# Editing a minibinder against a DUF6508 domain-containing protein

The target is a DUF6508 domain-containing protein from Nannocystis.

Target sequence: MVEAGGPPAPSAADIEAALAFLPALERPDFQASRWTREGSWLPRLVDAPEVRQLQLVLARPGFVVAFDLPAWRAEAERYHDDPEALARAPLIDVCRLITMHLRTDRFVGGHFASAVASGQIAALLRRLRALRDEDRSR

Starting binder: MKIKYVLKSEKIDVGILGEKIINGKEYVIYAYKHKSQGQILESTGNLMPKDEFDEFIEFAKIFFKR

Structure prediction before any mutation:
């Protein structure tokens, strides 16, 4: 039985904070990671500041949701594979996808930057923007 | 220590090194090799509660199908 009051949702401030990163992520020359030298024998590839800052915004409680992955797995695959399905995703499913990316990054370093580089995070932000715009027109 | 691979793909390999009980809770000791962006990021000796590890592997199967 679900709790009364429904699932948590990001605040308007949280949504605007996340959407502020979209112009940077859409630039053709944006690099999600870059090389650094710190006096080490081996160079390191580190996340761009914008990537780390966005990740912190998306880790806010409103975006991070609990869900039953076995029950939702087919939908997760559909959203991942089909841009048209993602373009129609409700807010809760956008948050679920964000949560999946954040959890994956905790287990495998570099995942979030890779998801930015491949355009997956920008696609989620575009859907979030469309949802915000729909809400404003009501 | 022998690695049991539970995911191998173009972008990521994940393997179990062992399991450990800490304060009555089961943990997985795992290693990964992340091959994204023309680089390899390796990590080993990572600990994760077994239920979280199982959930992570389900997510990884979606993100790293190939």
């Amino acid at each position: 039985m679900v709790e009364a009051g429904g699932p948590p949702a990001p605040s308007a401030a949280d949504i605007e904070a996340a959407l502020a990163f979209l112009p940077a992520l859409e630039r053709p020359d944006f690099q999600a990671s870059r090389w650094t030298r710190e006096g080490s024998w081996l160079p390191r590839l580190v996340d761009a500041p914008e990537v780390r800052q966005l990740q912190l915004v998306l880790a806010r409680p409103g975006f991070v949701v609990a869900f039953d992955l076995p029950a939702w797995r087919a939908e997760a695959e559909r959203y991942h594979d089909d841009p048209e399905a993602l373009a129609r995703a409700p807010l809760i499913d956008v948050c679920r996808l964000i949560t999946m990316h954040l959890r994956t990054d905790r287990f495998v370093g570099g995942h979030f930057a890779s998801a930015v580089a491949s355009g997956q995070i920008a696609a989620l932000l575009r859907r979030l923007r469309a949802l915000r715009d729909e809400d404003r027109s009501r | 220590m022998k690695i049991k691979y539970v995911l191998k793909s173009e972008k990521i390999d994940v393997g179990i090194l062992g399991e450990k009980i800490i304060n009555g809770k089961e943990y997985v000791i795992y290693a990964y090799k992340h091959k994204s962006q023309g680089q390899i990021l390796e990590s080993t000796g990572n600990l994760m509660p077994k239920d979280e590890f199982d959930e992570f592997i389900e997510f990884a199967k979606i993100f790293f199908k190939r």

Every structure and outcome here is a model's prediction, not an experimental measurement.

## Y32Q

Problem: Rate Y32Q as positive, negative or null for predicted affinity.

Solution: Null, most likely. Glutamine replaces an aromatic ring on binder strand 3, but neither version docks convincingly. The starting design remains the baseline, the best design so far.

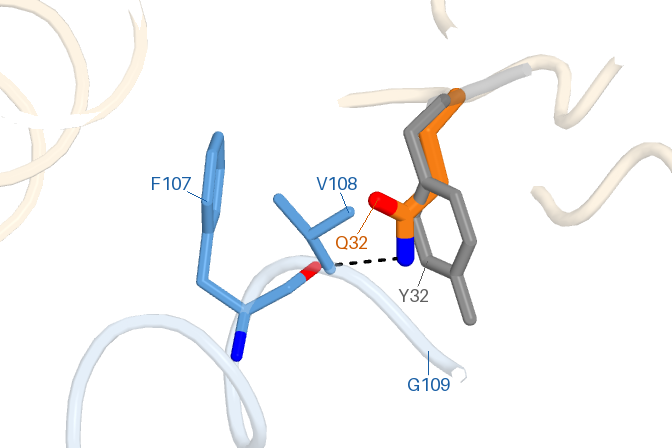
Y32Q, with the old side chain gray, the new one orange, and target Phe107, Val108 and Gly109 blue. Each close-up shows one of several predicted models, with close polar atoms joined by dashes; the text counts only contacts that most of the models share.

## Q39K

Problem: Does Q39K improve predicted binding?

Solution: No, it is expected to stay about the same. With a positive charge added to strand 4, the binder's placement is still uncertain.

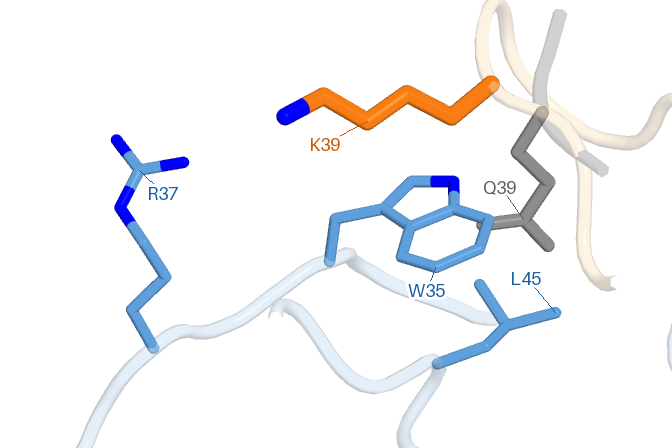
Q39K with target Trp35, Arg37 and Leu45.

## F63M

Problem: Assess whether the F63M variant is likely to gain or lose affinity.

Solution: Neither; predicted affinity holds. Flexible methionine replaces a rigid ring on the binder's helix without producing a reliable interface.

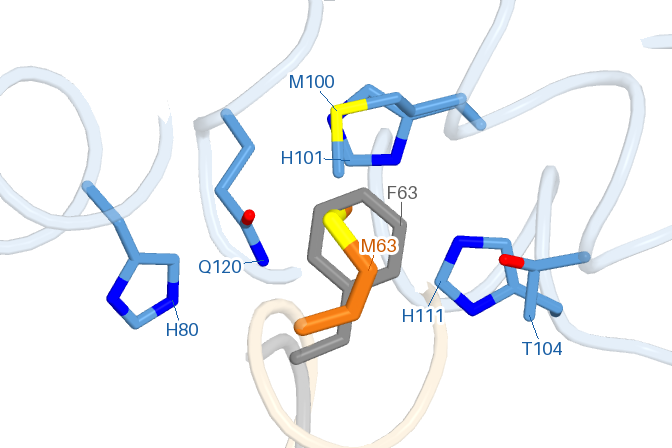
F63M with target Met100, His101 and Thr104.

## L41N

Problem: Is L41N worth making?

Solution: Not for binding; no change is expected. This position on binder strand 4 turns from hydrophobic to polar, and the complex stays unresolved.

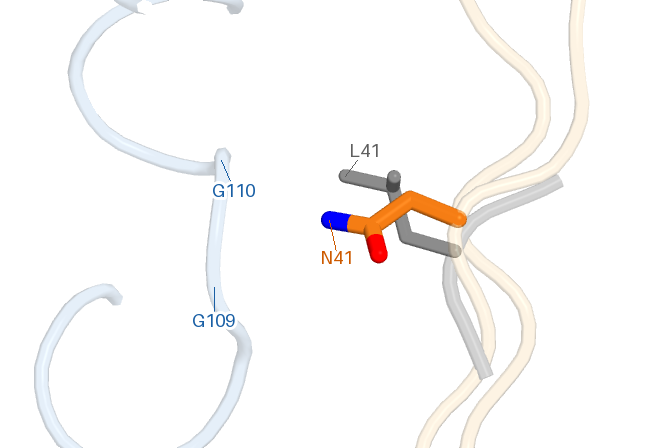
L41N with target Gly109 and Gly110.

## H34S

Problem: In which direction does H34S push modelled binding?

Solution: Nowhere; the prediction stays put. Binder strand 3 trades a ring for a small hydroxyl side chain, with no dependable contacts to compare.

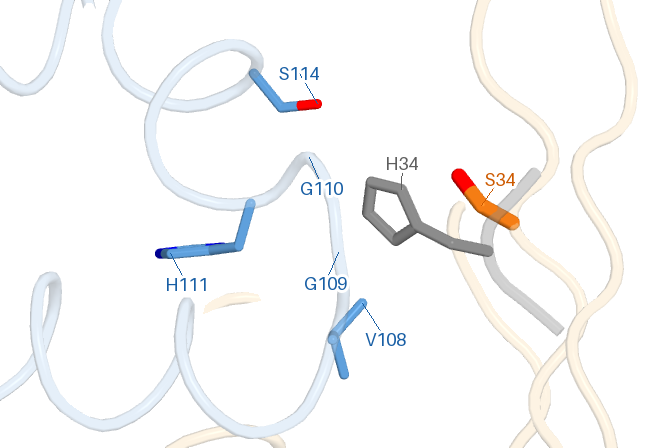
H34S with target Val108, Gly110 and His111.

## E55P

Problem: Predict the direction in which E55P shifts affinity.

Solution: Neither direction; computed affinity is about the same. Proline removes a charge and can strain the binder's helix, but docking is uncertain either way. The start is still the baseline.

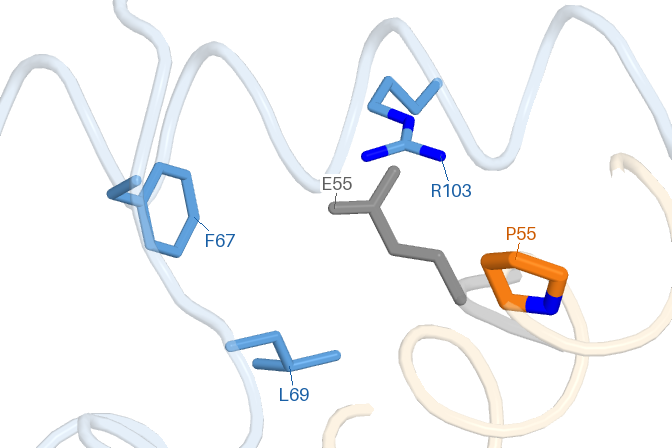
E55P with target Phe67, Leu69 and Arg103.

## F63L

Problem: Rate the predicted effect of F63L as positive, negative or null.

Solution: Positive, most likely. The binder now adopts a credible pose, with its helix residue Leu63 against target Met100, His101 and Thr104. Compact, branched leucine may fit here more readily than phenylalanine or methionine, at least in this background. F63L joins the baseline.

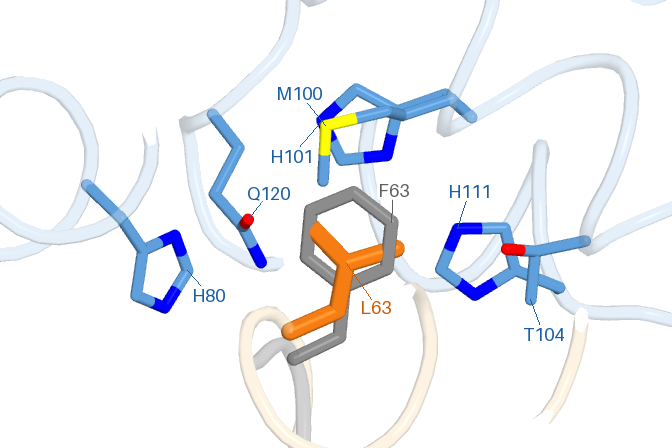
F63L with target Met100, His101 and Thr104.

## F59W

Problem: Is F59W expected to make the binder bind better?

Solution: No, predicted binding is worse. On the binder's helix, Phe59 nestles among target Phe67, Leu69, Met100 and Arg103. Tryptophan reaches target Ala76 and Leu97 and hydrogen-bonds to Thr104 and the Met100 backbone, but leaves Phe67 and Arg103.

Binder Tyr30 also loses target Phe107, and binder Glu52 its salt bridge to target Arg106. The larger ring may displace its surroundings, so Phe59 stays.

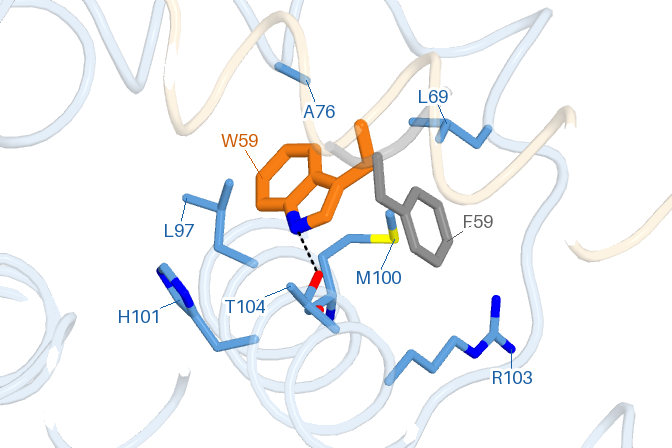
F59W with target Leu69, Ala76, Leu97, Met100 and Thr104.

## F59Q

Problem: Is the F59Q variant likely to gain or lose affinity?

Solution: A loss is predicted. Glutamine keeps target Leu69 and Met100 but misses Phe67 and Arg103, and binder Tyr30 again parts from target Phe107. A polar amide probably suits this largely hydrophobic pocket poorly. The edit is dropped.

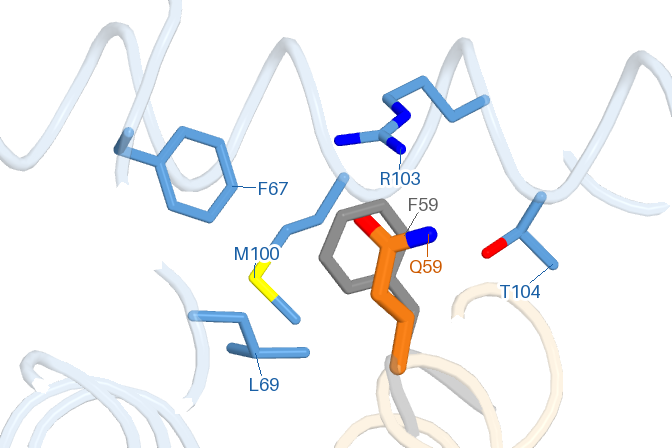
F59Q with target Phe67, Leu69, Met100 and Arg103.

## S36I

Problem: Would S36I be worth it?

Solution: Probably, yes. A large gain in binding is predicted. On binder strand 3, Ser36 only grazes target Ser114, whereas isoleucine rests against target Leu45 and forms a backbone hydrogen bond with Trp35. Its hydrophobic, strand-favoring side chain plausibly anchors this edge.

Binder Tyr32 gains contact with target Gly109, while binder Gln37 meets target Trp35 and shifts its Ser33 hydrogen bond to that residue's backbone. S36I is carried forward.

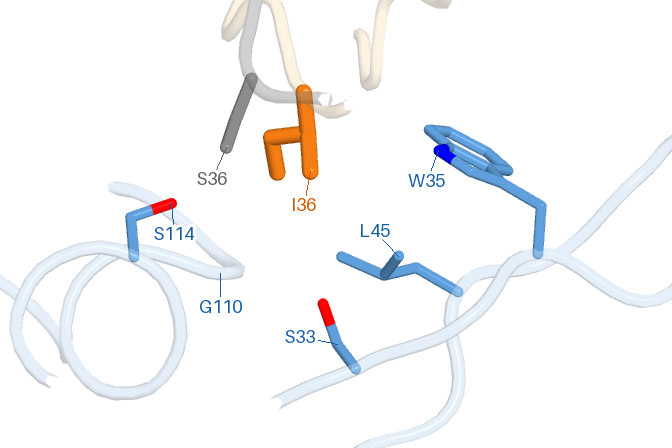
S36I with target Ser33, Trp35, Leu45 and Ser114.

## L63F

Problem: Which way does L63F push predicted binding?

Solution: Neither way, by the model. Phenylalanine keeps target Met100 and Thr104 and adds His101 and His111, but binder His34 loses target His111, and binder Ile62 loses target Ala76 and Met100. Leucine's earlier advantage does not reappear, perhaps because binder Ile36 now steadies the complex. The baseline keeps Leu63.

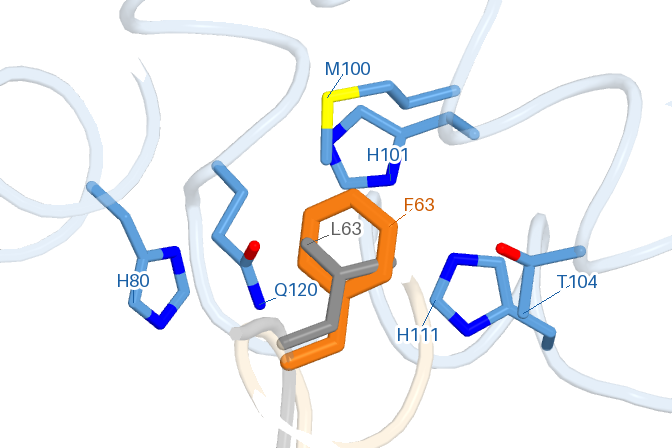
L63F with target Met100, His101, Thr104 and His111.

## F59L

Problem: Predict how F59L shifts affinity.

Solution: Computed affinity is essentially unchanged. Like phenylalanine, leucine touches target Phe67, Leu69, Met100 and Arg103, suggesting that hydrophobic fit matters more here than aromaticity. The baseline stands.

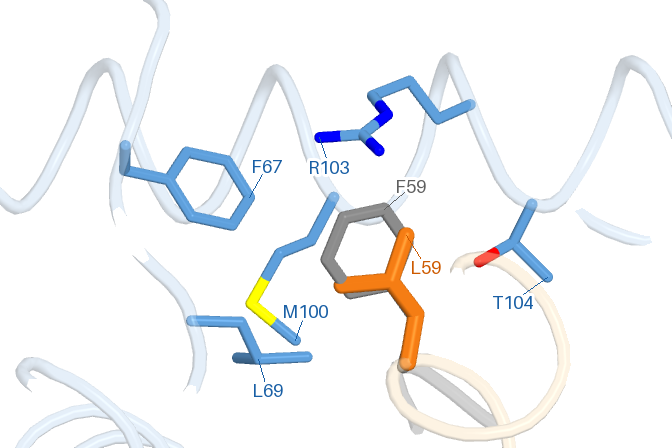
F59L with target Phe67, Leu69, Met100 and Arg103.

## L41P and K65R

Problem: Rate L41P plus K65R as positive, negative or null for predicted affinity.

Solution: Strongly negative, most likely. On binder strand 4, proline keeps leucine's contact with target Trp35 but loses Gly109. In a binder loop, Arg65 retains lysine's salt bridge to target Asp81, adds one to Glu77 and touches His80.

Elsewhere, binder Tyr32 loses target Gly109, binder His34 loses target His111, and binder Ile36 loses its backbone bond to target Trp35. Proline lacks an amide hydrogen and may distort the sheet, but neither edit is tested alone. Both are dropped.

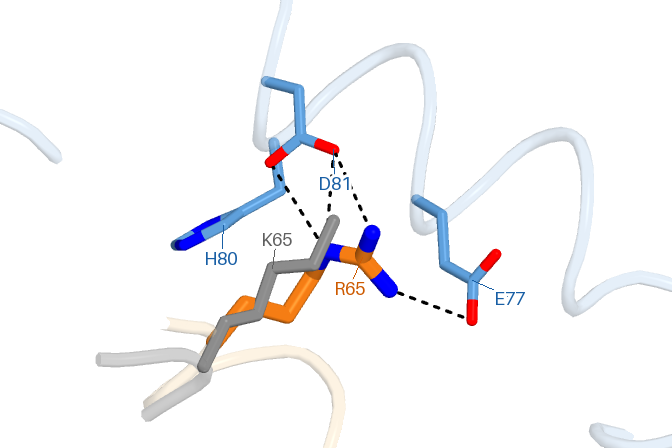
K65R with target Glu77, His80 and Asp81.

## E58S

Problem: Does E58S strengthen modelled binding?

Solution: No, it is predicted to stay level. The binder's helix gives up a salt bridge to target Arg73, and serine only brushes that residue and Leu69. The bridge apparently adds little, perhaps because water competes for the charges. Glu58 stays in the baseline.

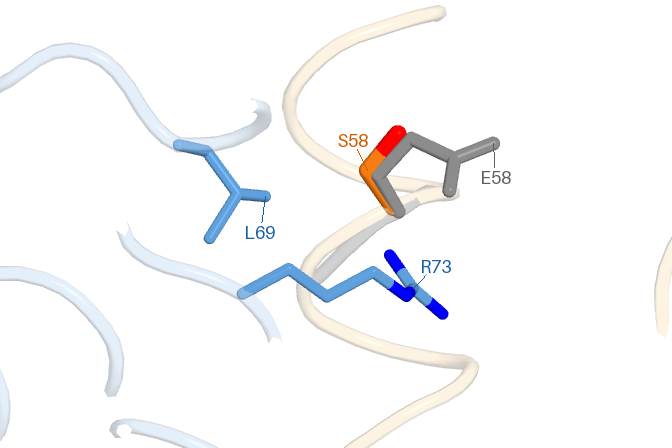
E58S with target Leu69 and Arg73.

## I40V

Problem: Assess whether the I40V variant is likely to gain or lose affinity.

Solution: Neither is expected. Both side chains, on binder strand 4, merely skim target Trp35, so trimming a carbon probably costs little. The baseline is unchanged.

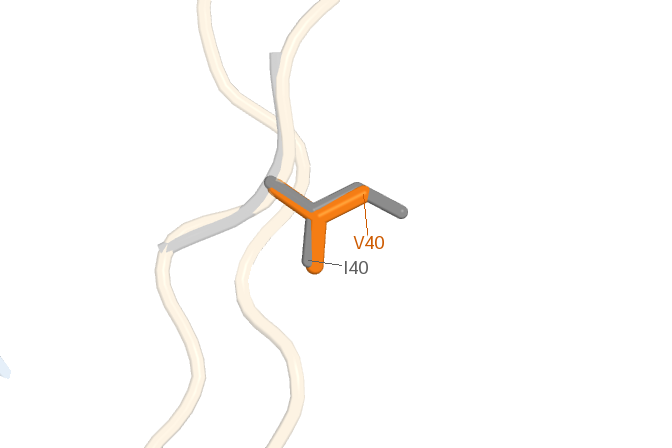
I40V, with no target residue near enough to draw.

## I12L and F64Y

Problem: Are I12L and F64Y worth making together?

Solution: Probably, yes. Binding is predicted to rise. On binder strand 2, Leu12 touches target Val108 as isoleucine does. In the loop after the binder's helix, Tyr64 gives up target Thr104 but stays against His111 and adds a hydrogen bond to it.

Binder Ile36 gains target Gly110 and binder Leu63 gains target His111, while binder Tyr32 no longer lies against target Gly109. Tyrosine's hydroxyl may explain the improvement, but the edits cannot be separated. Both join the baseline.

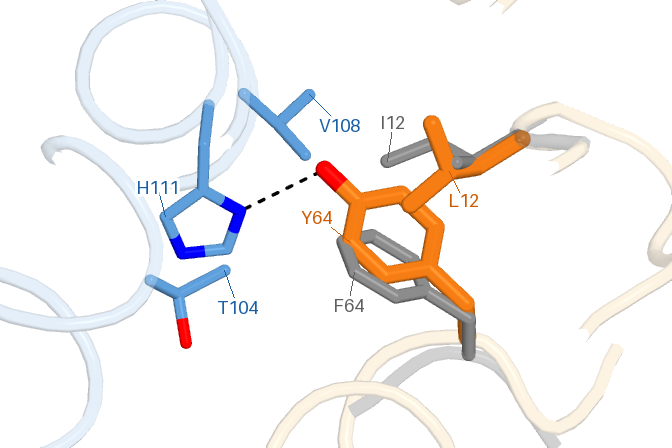
I12L and F64Y with target Thr104, Val108 and His111.

## I36A

Problem: In which direction does I36A push computed binding?

Solution: Downward, the model predicts. Alanine loses target Leu45 and the backbone bond to Trp35, and scarcely reaches Gly110 and Ser114. Binder Gln37 and Leu41 both lose target Trp35, and Leu41 also loses target Gly109.

New contacts from binder Gln37 to target Ala117 and binder Gln39 to target Leu45 do not appear to compensate. Like serine, alanine seems too small, so Ile36 stays.

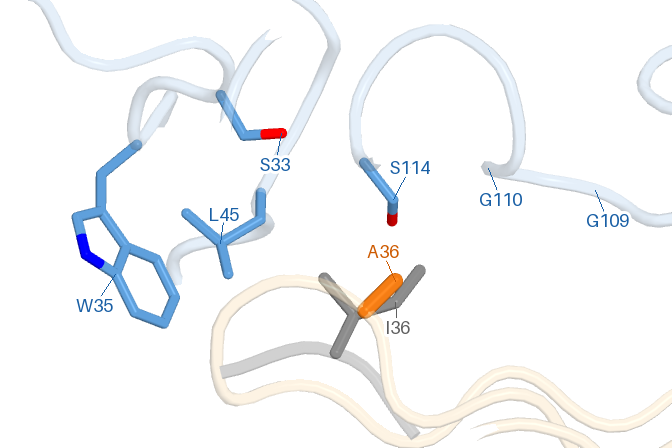
I36A with target Trp35, Leu45, Gly110 and Ser114.

## F59M

Problem: Predict which way F59M moves affinity.

Solution: Neither way; predicted affinity holds. Methionine preserves contact with target Phe67, Leu69, Met100 and Arg103, again suggesting that a medium-sized hydrophobic side chain suffices. Binder Glu58 gains a backbone hydrogen bond with target Arg73 but leaves Leu69, while binder Glu52 and Phe53 lose target Arg106 and Phe107, respectively. The baseline keeps Phe59.

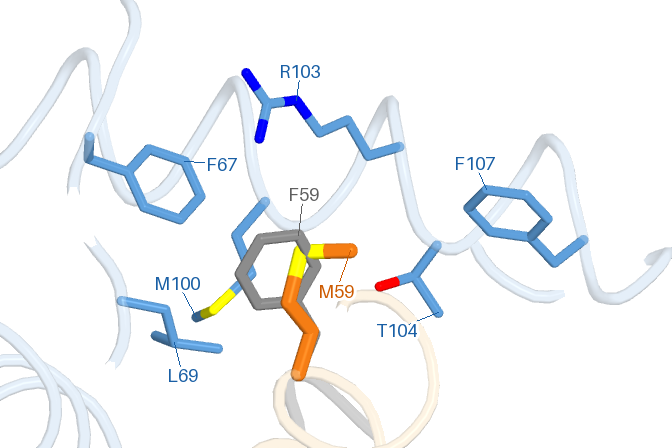
F59M with target Phe67, Leu69, Met100 and Arg103.

## What this target wants

The best design carries I12L, S36I, F63L and F64Y. It ranks far above the start and has a confidently predicted interface.

Final binder: MKIKYVLKSEKLDVGILGEKIINGKEYVIYAYKHKIQGQILESTGNLMPKDEFDEFIEFAKILYKR

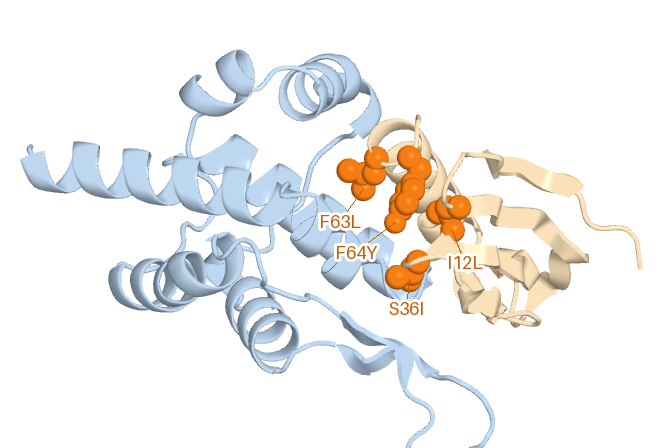
The final complex, with the target pale blue, the binder pale orange and side chains that differ from the start as orange spheres.

On the binder's sheet, the predictions favor a substantial hydrophobic side chain at position 36, where isoleucine meets target Leu45 and bonds through the backbone to Trp35. Binder Leu12, Tyr30, Tyr32, His34 and Leu41 cover the target stretch from Phe107 to His111, though their individual importance is unresolved.

On the binder's helix, they favor phenylalanine, leucine or methionine at 59, facing the pocket around target Leu69 and Met100. Leucine suits binder position 63, although phenylalanine does about as well once Ile36 is present. Binder Tyr64, hydrogen-bonded to target His111, is favored in combination with Leu12. Binder positions 40 and 58 tolerate the smaller residues tried.

The predictions argue against small side chains at binder position 36, bulky tryptophan or polar glutamine at 59, and proline at 41 combined with arginine at 65.